Fitting a minibinder to the flagellar secretion chaperone FliS

The site on bacterial FliS poses a problem of mixed chemistry. Its helices present aliphatic and aromatic side chains among charged and polar ones, so a binder must cover greasy surface without burying polar groups that have no partner. The binder here has 64 residues. All structures and outcomes below are computed, not measured.

Target sequence: MNPRLSDTQSRAQRAYQESRIRGADPQELLAILYEGLLQSVRDGQHALREQRWEDAQLALSKARRIVTYLSNSLREEGGEITKQLRPLYAFCFENIGRASLEQAPGLLDGVIKVVGELSGAWAAIARDGQPSPAHAPDTHSP

Starting binder: SKYEELSKKAAEGDEDGIKEFEEYIDSMVRNVVKQILKARKKNKGNKKALLAFPFKVYPPSALQ

Predicted complex (target, then binder):
């Protein structure tokens, strides 16, 4: 997203991300993955609407790889939450693939909703180790 | 499974089947979110046991 400066800046950004991943606890890593997934799906949807087919294919392919990773990482003994996540991941995987194949960005609306809600839940857990700014005034509610 | 049953009905193009599948997905995500947040309250201070963390998380190649 910022390749115009220099290779040194790009390397610094990669090193920063690797440091975040190394230092993150499991909930933080999960939140990072979900944010990446959400961004990839949104980028793909936007590209589809603008008929930028190659950009859409790249973004949605990345999104499906993240969904596949999440689905394959579920433990069989992970309890009720794990069992309910499995069909949600199947839904995401199928609709991301169909949106790309059929060039149908509307199929991604449900994916964005599911991923966004899960991302919000994981982000809330990742912040639990510190006081939440729950009293911060925020009027962005539509 | 119930997911596969409803997904198959939705794939057949039946209007009621599509609506039922969408509601199932919506209900599932709401329930999962509620359970995640509830587990957070019950296991405050013990992050590792908070969710019986269901994943191995490797640094994704896509971040490189």
């Amino acid at each position: 997203m910022n390749p115009r400066l220099s290779d040194t800046q790009s390397r610094a950004q990669r090193a920063y991300q690797e440091s975040r991943i190394r230092g993150a606890d499991p909930q933080e890593l999960l939140a990072i993955l979900y944010e990446g997934l959400l961004q990839s799906v949104r980028d793909g949807q936007h590209a589809l609407r603008e008929q930028r087919w190659e950009d859409a294919q790249l973004a949605l392919s990345k999104a499906r790889r993240i969904v596949t990773y999440l689905s394959n990482s579920l433990r069989e003994e992970g309890g009720e939450i794990t069992k309910q996540l499995r069909p949600l991941y199947a839904f995401c995987f199928e609709n991301i693939g169909r949106a790309s194949l059929e060039q149908a960005p509307g199929l991604l609306d449900g994916v964005i909703k599911v991923v966004g809600e899960l991302s919000g839940a994981w982000a809330a857990i990742a912040r639990d180790g510190q006081p939440s700014p729950a009293h911060a005034p925020d009027t962005h509610s539509p | 499974s119930k997911y596969e049953e409803l997904s198959k009905k939705a794939a057949e193009g039946d209007e009621d089947g599509i609506k039922e599948f969408e509601e199932y997905i919506d209900s599932m995500v709401r329930n999962v979110v509620k359970q995640i947040l509830k587990a957070r309250k019950k296991n405050k201070g013990n992050k590792k046991a908070l969710l019986a963390f269901p994943f191995k998380v490797y640094p994704p190649s896509a971040l490189q």

Edited residues always belong to the binder. Each trial is compared with the working design, the best so far, which at first is the starting binder.

1. What follows from changing Asp26 to His in the second helix? The edit is predicted to be tolerated, and the working design stays. Asp26 forms a salt bridge with the target's Lys113, whereas histidine only rests against that lysine. The charge pair appears dispensable, though new contacts from the binder's Leu37 and Leu51 may compensate.

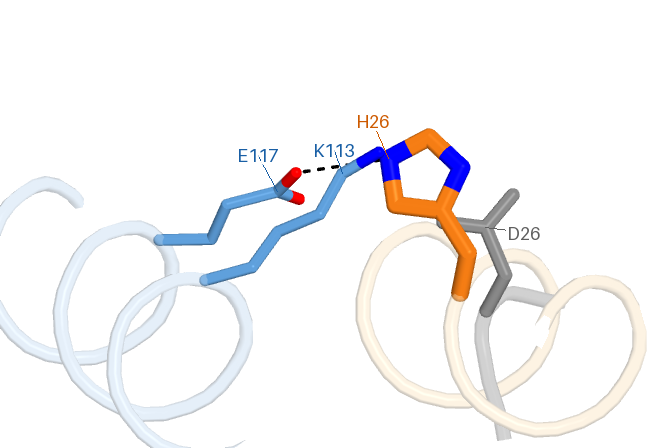
Asp26 to His beside the target's Lys113 and Glu117, with the old side chain gray, the new one orange and target residues blue. These views use one predicted model apiece and draw its polar contacts as dashes; some don't hold up in repeat predictions, and the text doesn't count them.

2. How does Leu63 to Val fare in the terminal loop? Predicted binding is about the same, and Leu63 stays. Leucine lies against the target's Ile21, and valine touches both Ile21 and Leu33. One nonpolar side chain stands in for another, and the added contact brings no evident benefit.

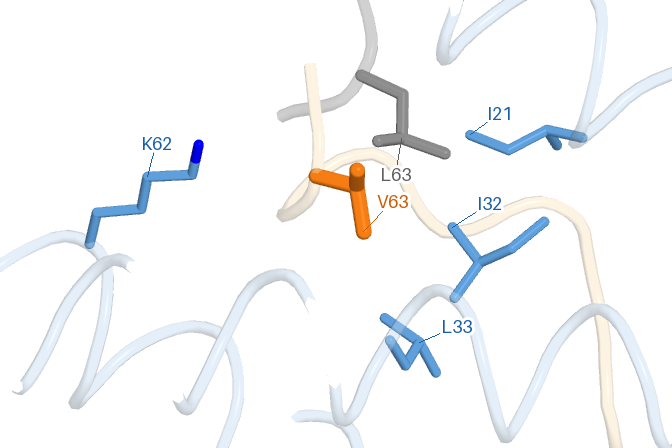
Leu63 to Val with the target's Ile21, Ile32, Leu33 and Lys62, the old binder overlaid on the new pose.

3. What happens when Tyr3 to Ala, in the first helix, accompanies Met28 to Ala, in the second? The pair is predicted to be damaging and is dropped. Tyr3 covers the target's Pro87, Ala90 and Phe91, hydrogen bonding to Glu94 and the Phe91 backbone. Met28 lies against the target's Gln84, Pro87 and Leu88. The variant has no reliable pose. Alanines would presumably leave this patch uncovered, but neither edit can be blamed alone.

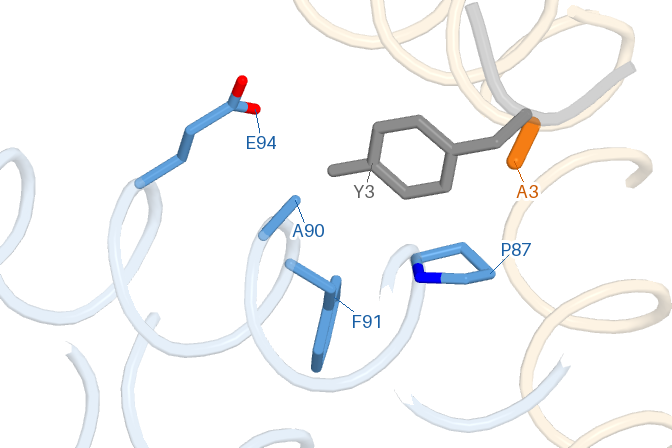
Tyr3 to Ala with the target's Pro87, Ala90, Phe91 and Glu94.

4. What does Ile36 to Phe do in the second helix? It underperforms in silico and is set aside. Ile36 nestles among the target's Ile81, Ala121, Trp122 and Ile125. The variant cannot be placed with confidence, so the reason is a guess: a rigid ring may fit this hydrophobic recess poorly.

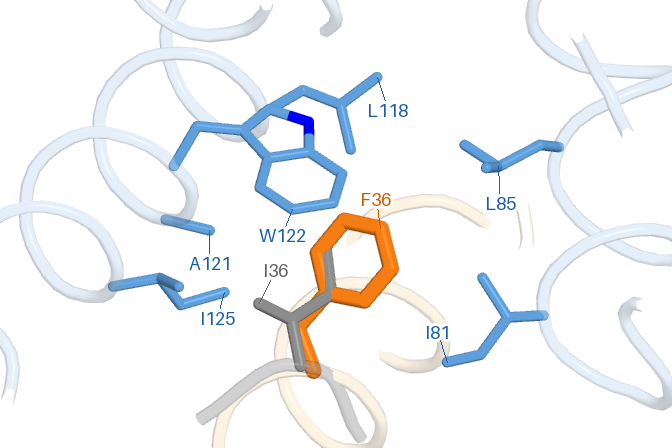
Ile36 to Phe among the target's Ile81, Leu85, Leu118, Ala121, Trp122 and Ile125.

5. How does the terminal loop respond to Leu63 to Lys? The edit is predicted to be harmless, and the working design is unchanged. Lysine gives up leucine's contact with the target's Ile21 and finds no lasting partner, while the binder's Lys56 picks up the target's Leu74 and Arg75. Together with the valine result, this suggests that position 63 contributes little here.

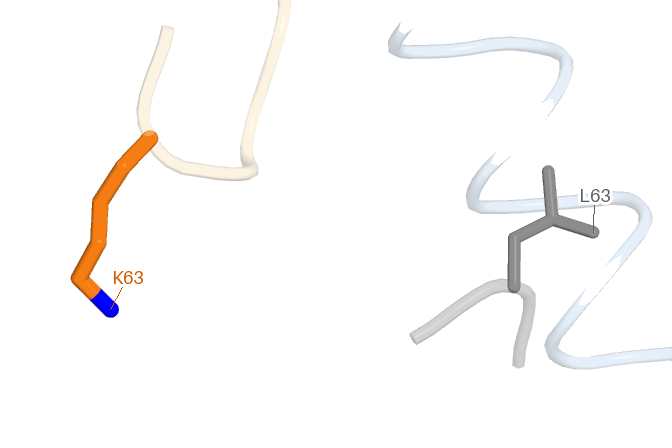
Leu63 to Lys, the old binder overlaid on the new pose, with no target residue near enough to draw.

6. What is the effect of Asn31 to His in the second helix? It comes out level in the prediction and is not kept. Asparagine hydrogen bonds to the target's Gln84, which histidine only grazes, and the binder's Lys56 again gains contacts. An exposed hydrogen bond often adds little because water can replace it, which may apply here.

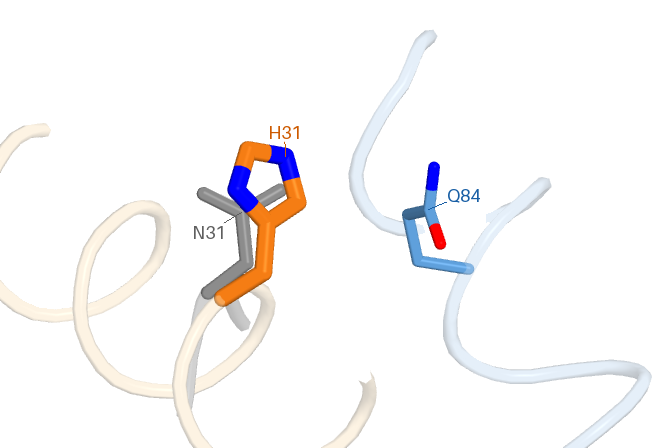
Asn31 to His beside the target's Gln84.

7. Where does Tyr3 to Met leave the design? Predicted binding is weaker, so tyrosine stays, and no trustworthy pose emerges. Methionine is nonpolar but has neither a ring to lay against the target's Pro87 and Phe91 nor a hydroxyl for hydrogen bonding. This single edit shows that position 3 matters in the prediction, without separating those features.

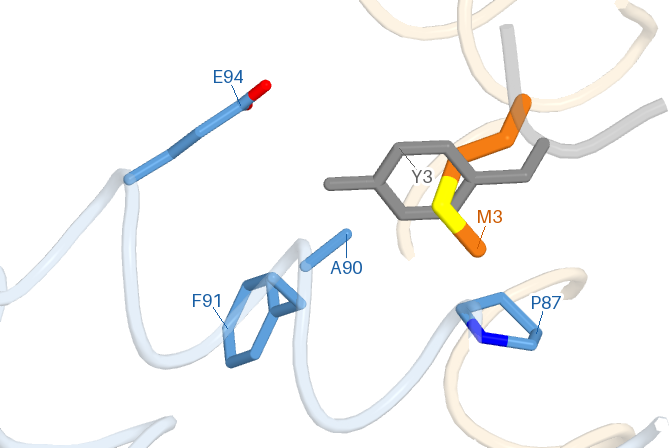
Tyr3 to Met, overlaid on the earlier design's pose, with the target's Pro87, Ala90, Phe91 and Glu94.

8. What comes of Val29 to Leu in the second helix? It is predicted to be advantageous and enters the working design. Valine touches the target's Leu88, Val114 and Leu118. Leucine keeps these and also reaches Lys113 and Glu117, whose side chains have nonpolar stems. The extra length probably fills the space better. Elsewhere, the binder's Tyr3 gains a hydrogen bond to the target's Ala90 backbone, while its Val33 loses the target's Ala121.

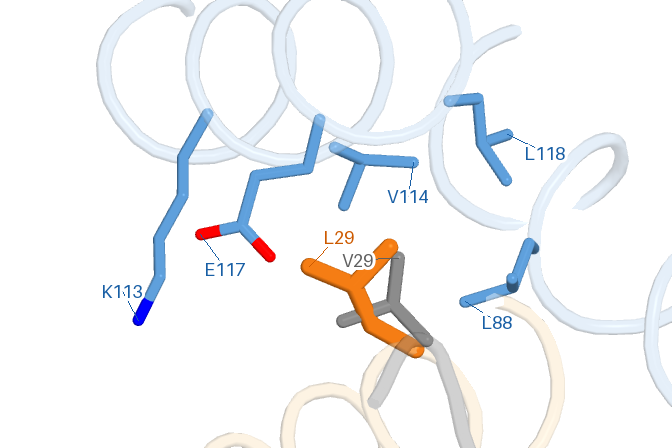
Val29 to Leu with the target's Leu88, Lys113, Val114, Glu117 and Leu118.

9. How do Lys56 to Ala and Val57 to Ile fare together in the third helix? The pair comes out ahead in the prediction, and both are carried forward. Position 56 keeps its backbone hydrogen bond to the target's Ser73, while its packing moves from Ser73 to Arg75. Position 57 trades the target's Pro26 for Leu29, Leu30, Leu33 and Tyr69. Broader hydrophobic burial could explain the gain, despite some packing lost along the binder's second helix, but neither edit is tested alone.

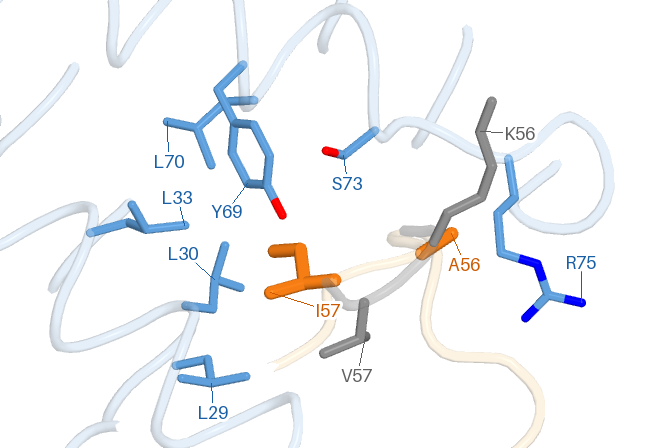
Val57 to Ile and Lys56 to Ala with the target's Leu29, Leu30, Leu33, Tyr69, Leu70, Ser73 and Arg75.

10. What results from changing the binder's Leu29 to Arg? The edit is predicted to be tolerated, and leucine remains. Arginine keeps most of leucine's packing and forms a salt bridge with the target's Glu117. However, it loses the target's Leu118 and brings positive charge near Lys113, whose salt bridge with the binder's Asp26 disappears. These effects plausibly cancel.

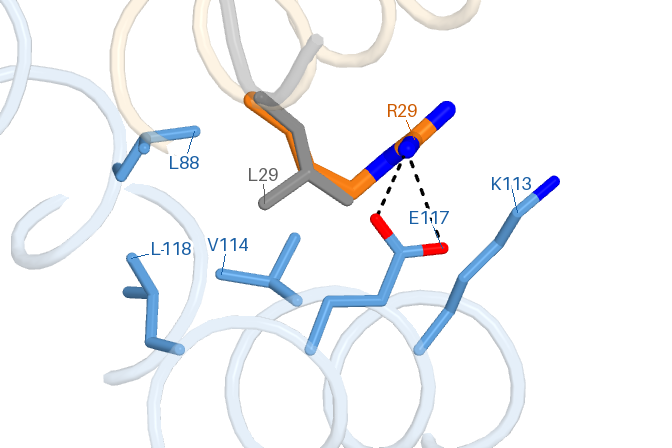
Leu29 to Arg with the target's Leu88, Lys113, Val114, Glu117 and Leu118.

11. How does the second helix take Ile25 to Trp? Predicted binding is much weaker, and the edit is discarded. Ile25 presses against the target's Phe91, as do the binder's Tyr3 and Phe21. The variant yields no dependable pose, but a bulky indole could well crowd this cluster.

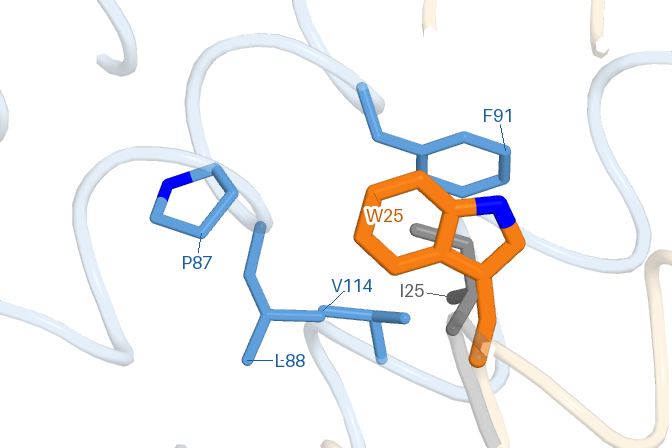
Ile25 to Trp with the target's Pro87, Leu88, Phe91 and Val114.

12. What about Ile36 to Met? It comes out behind in the prediction, so isoleucine stays. Methionine retains the target's Ala121, Trp122 and Ile125 but loses Ile81. Since phenylalanine also fares worse, the recess seems to prefer a compact, branched shape, and hydrophobicity alone is not enough.

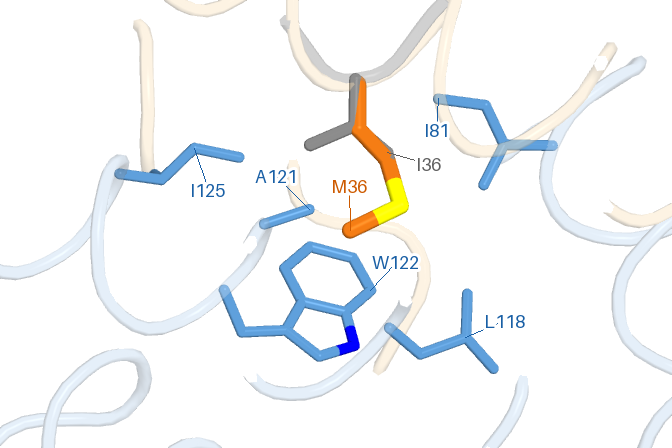
Ile36 to Met with the target's Ile81, Leu118, Ala121, Trp122 and Ile125.

13. How does Tyr3 to Met behave in the current working design? It is predicted to be very harmful and is dropped. Methionine touches only the target's Pro87. Gone are tyrosine's packing against Ala90, Phe91 and Glu94 and its hydrogen bonds to Glu94 and the Ala90 and Phe91 backbone. Losing both kinds of contact probably explains the large decline.

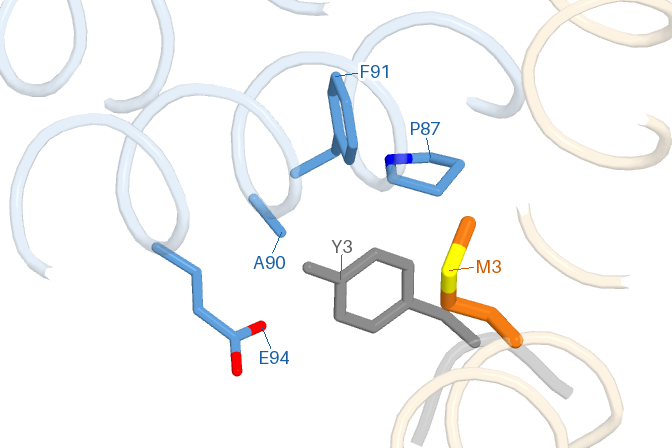
Tyr3 to Met with the target's Pro87, Ala90, Phe91 and Glu94.

14. What follows from Pro54 to Ser in the third helix? The variant outperforms the working design in silico by a wide margin and replaces it. Proline packs against the target's Ile81 and Trp122 and makes a backbone hydrogen bond with Arg75. Serine instead hydrogen bonds to the target's Gln27, and the pose shifts. The binder's Tyr24 and Met28 gain the target's Pro87 and its Val32 regains Leu88, though Ile36 and Phe53 lose contacts. Removing proline's backbone constraint may matter more than the new hydrogen bond.

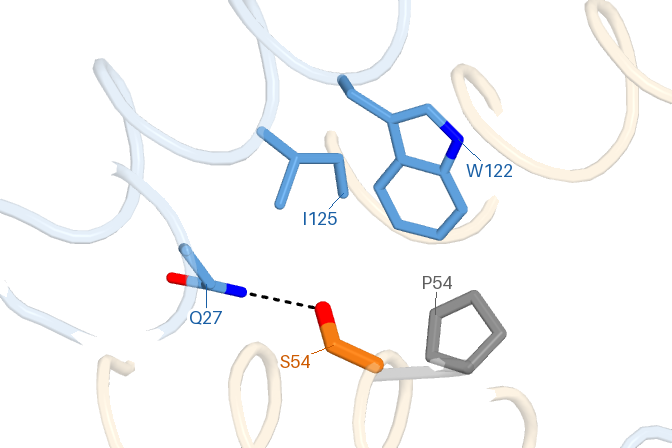
Pro54 to Ser with the target's Gln27, Trp122 and Ile125, the old binder overlaid on the new pose.

15. What does Ser54 to Leu do? Predicted binding is stronger, and leucine joins the working design. It exchanges the hydrogen bond to the target's Gln27 for packing against Pro26, Gln27 and Trp122. Leucine also leaves the backbone free of proline's ring, and its nonpolar bulk seems to outweigh contacts lost by the binder's Lys47 and Leu50.

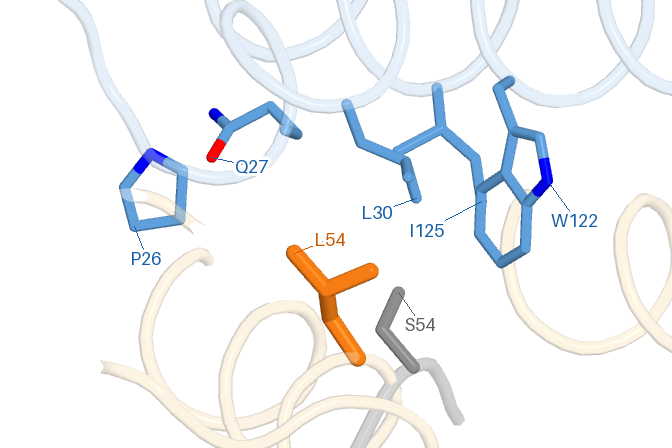
Ser54 to Leu with the target's Pro26, Gln27, Leu30, Trp122 and Ile125.

16. How does Leu54 to Asn compare? It underperforms in silico, and leucine is retained. Asparagine touches the target's Gln27 but lets go of Pro26 and Trp122, and contacts gained by nearby binder residues do not make up the difference. Since the two side chains are similar in size, nonpolar character is the likely distinction.

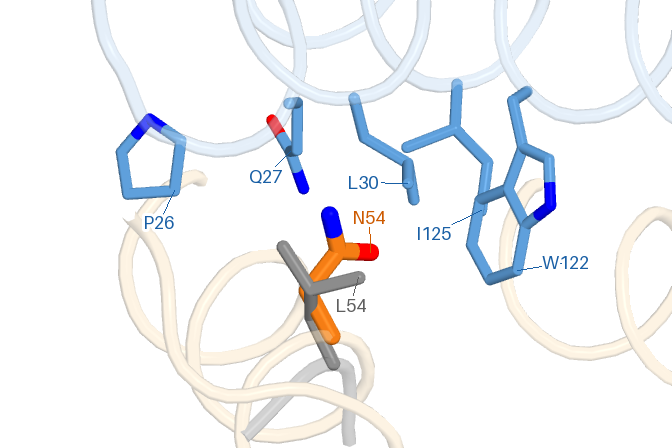
Leu54 to Asn with the target's Pro26, Gln27, Leu30, Trp122 and Ile125.

The best design overall comes from trial 15. It carries Val29 to Leu, Pro54 to Leu, Lys56 to Ala and Val57 to Ile. Its modelled interface is confident, and its predicted binding is much stronger than the starting binder's.

Final binder: SKYEELSKKAAEGDEDGIKEFEEYIDSMLRNVVKQILKARKKNKGNKKALLAFLFAIYPPSALQ

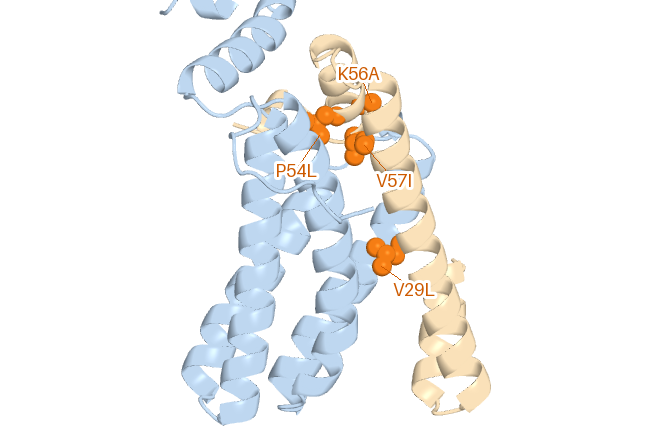
The final complex, with the target pale blue, the binder pale orange and side chains that differ from the start as orange spheres.

For this target, the predictions favor tyrosine at binder position 3, packing and hydrogen bonding along the target's Pro87 to Glu94 stretch. In the second helix they favor isoleucine at 25 against the target's Phe91, leucine at 29 by its Leu88 and Leu118, and isoleucine at 36 by its Trp122 and Ile125. Arginine also serves at 29.

In the third helix they favor leucine at 54, against the target's Pro26 and Trp122. Ala56 and Ile57 are supported only as a pair, and their contacts change by the final pose, where Ile57 meets the target's Ile81. The binder's Tyr58, never edited, then covers the target's Leu30, Leu70 and Leu74, which its Phe55 initially touches. Positions 26, 31 and 63 accept the substitutions tried in the starting pose.

The predictions argue against methionine at 3, tryptophan at 25, phenylalanine or methionine at 36, and proline at 54, where small polar residues also fall short of leucine.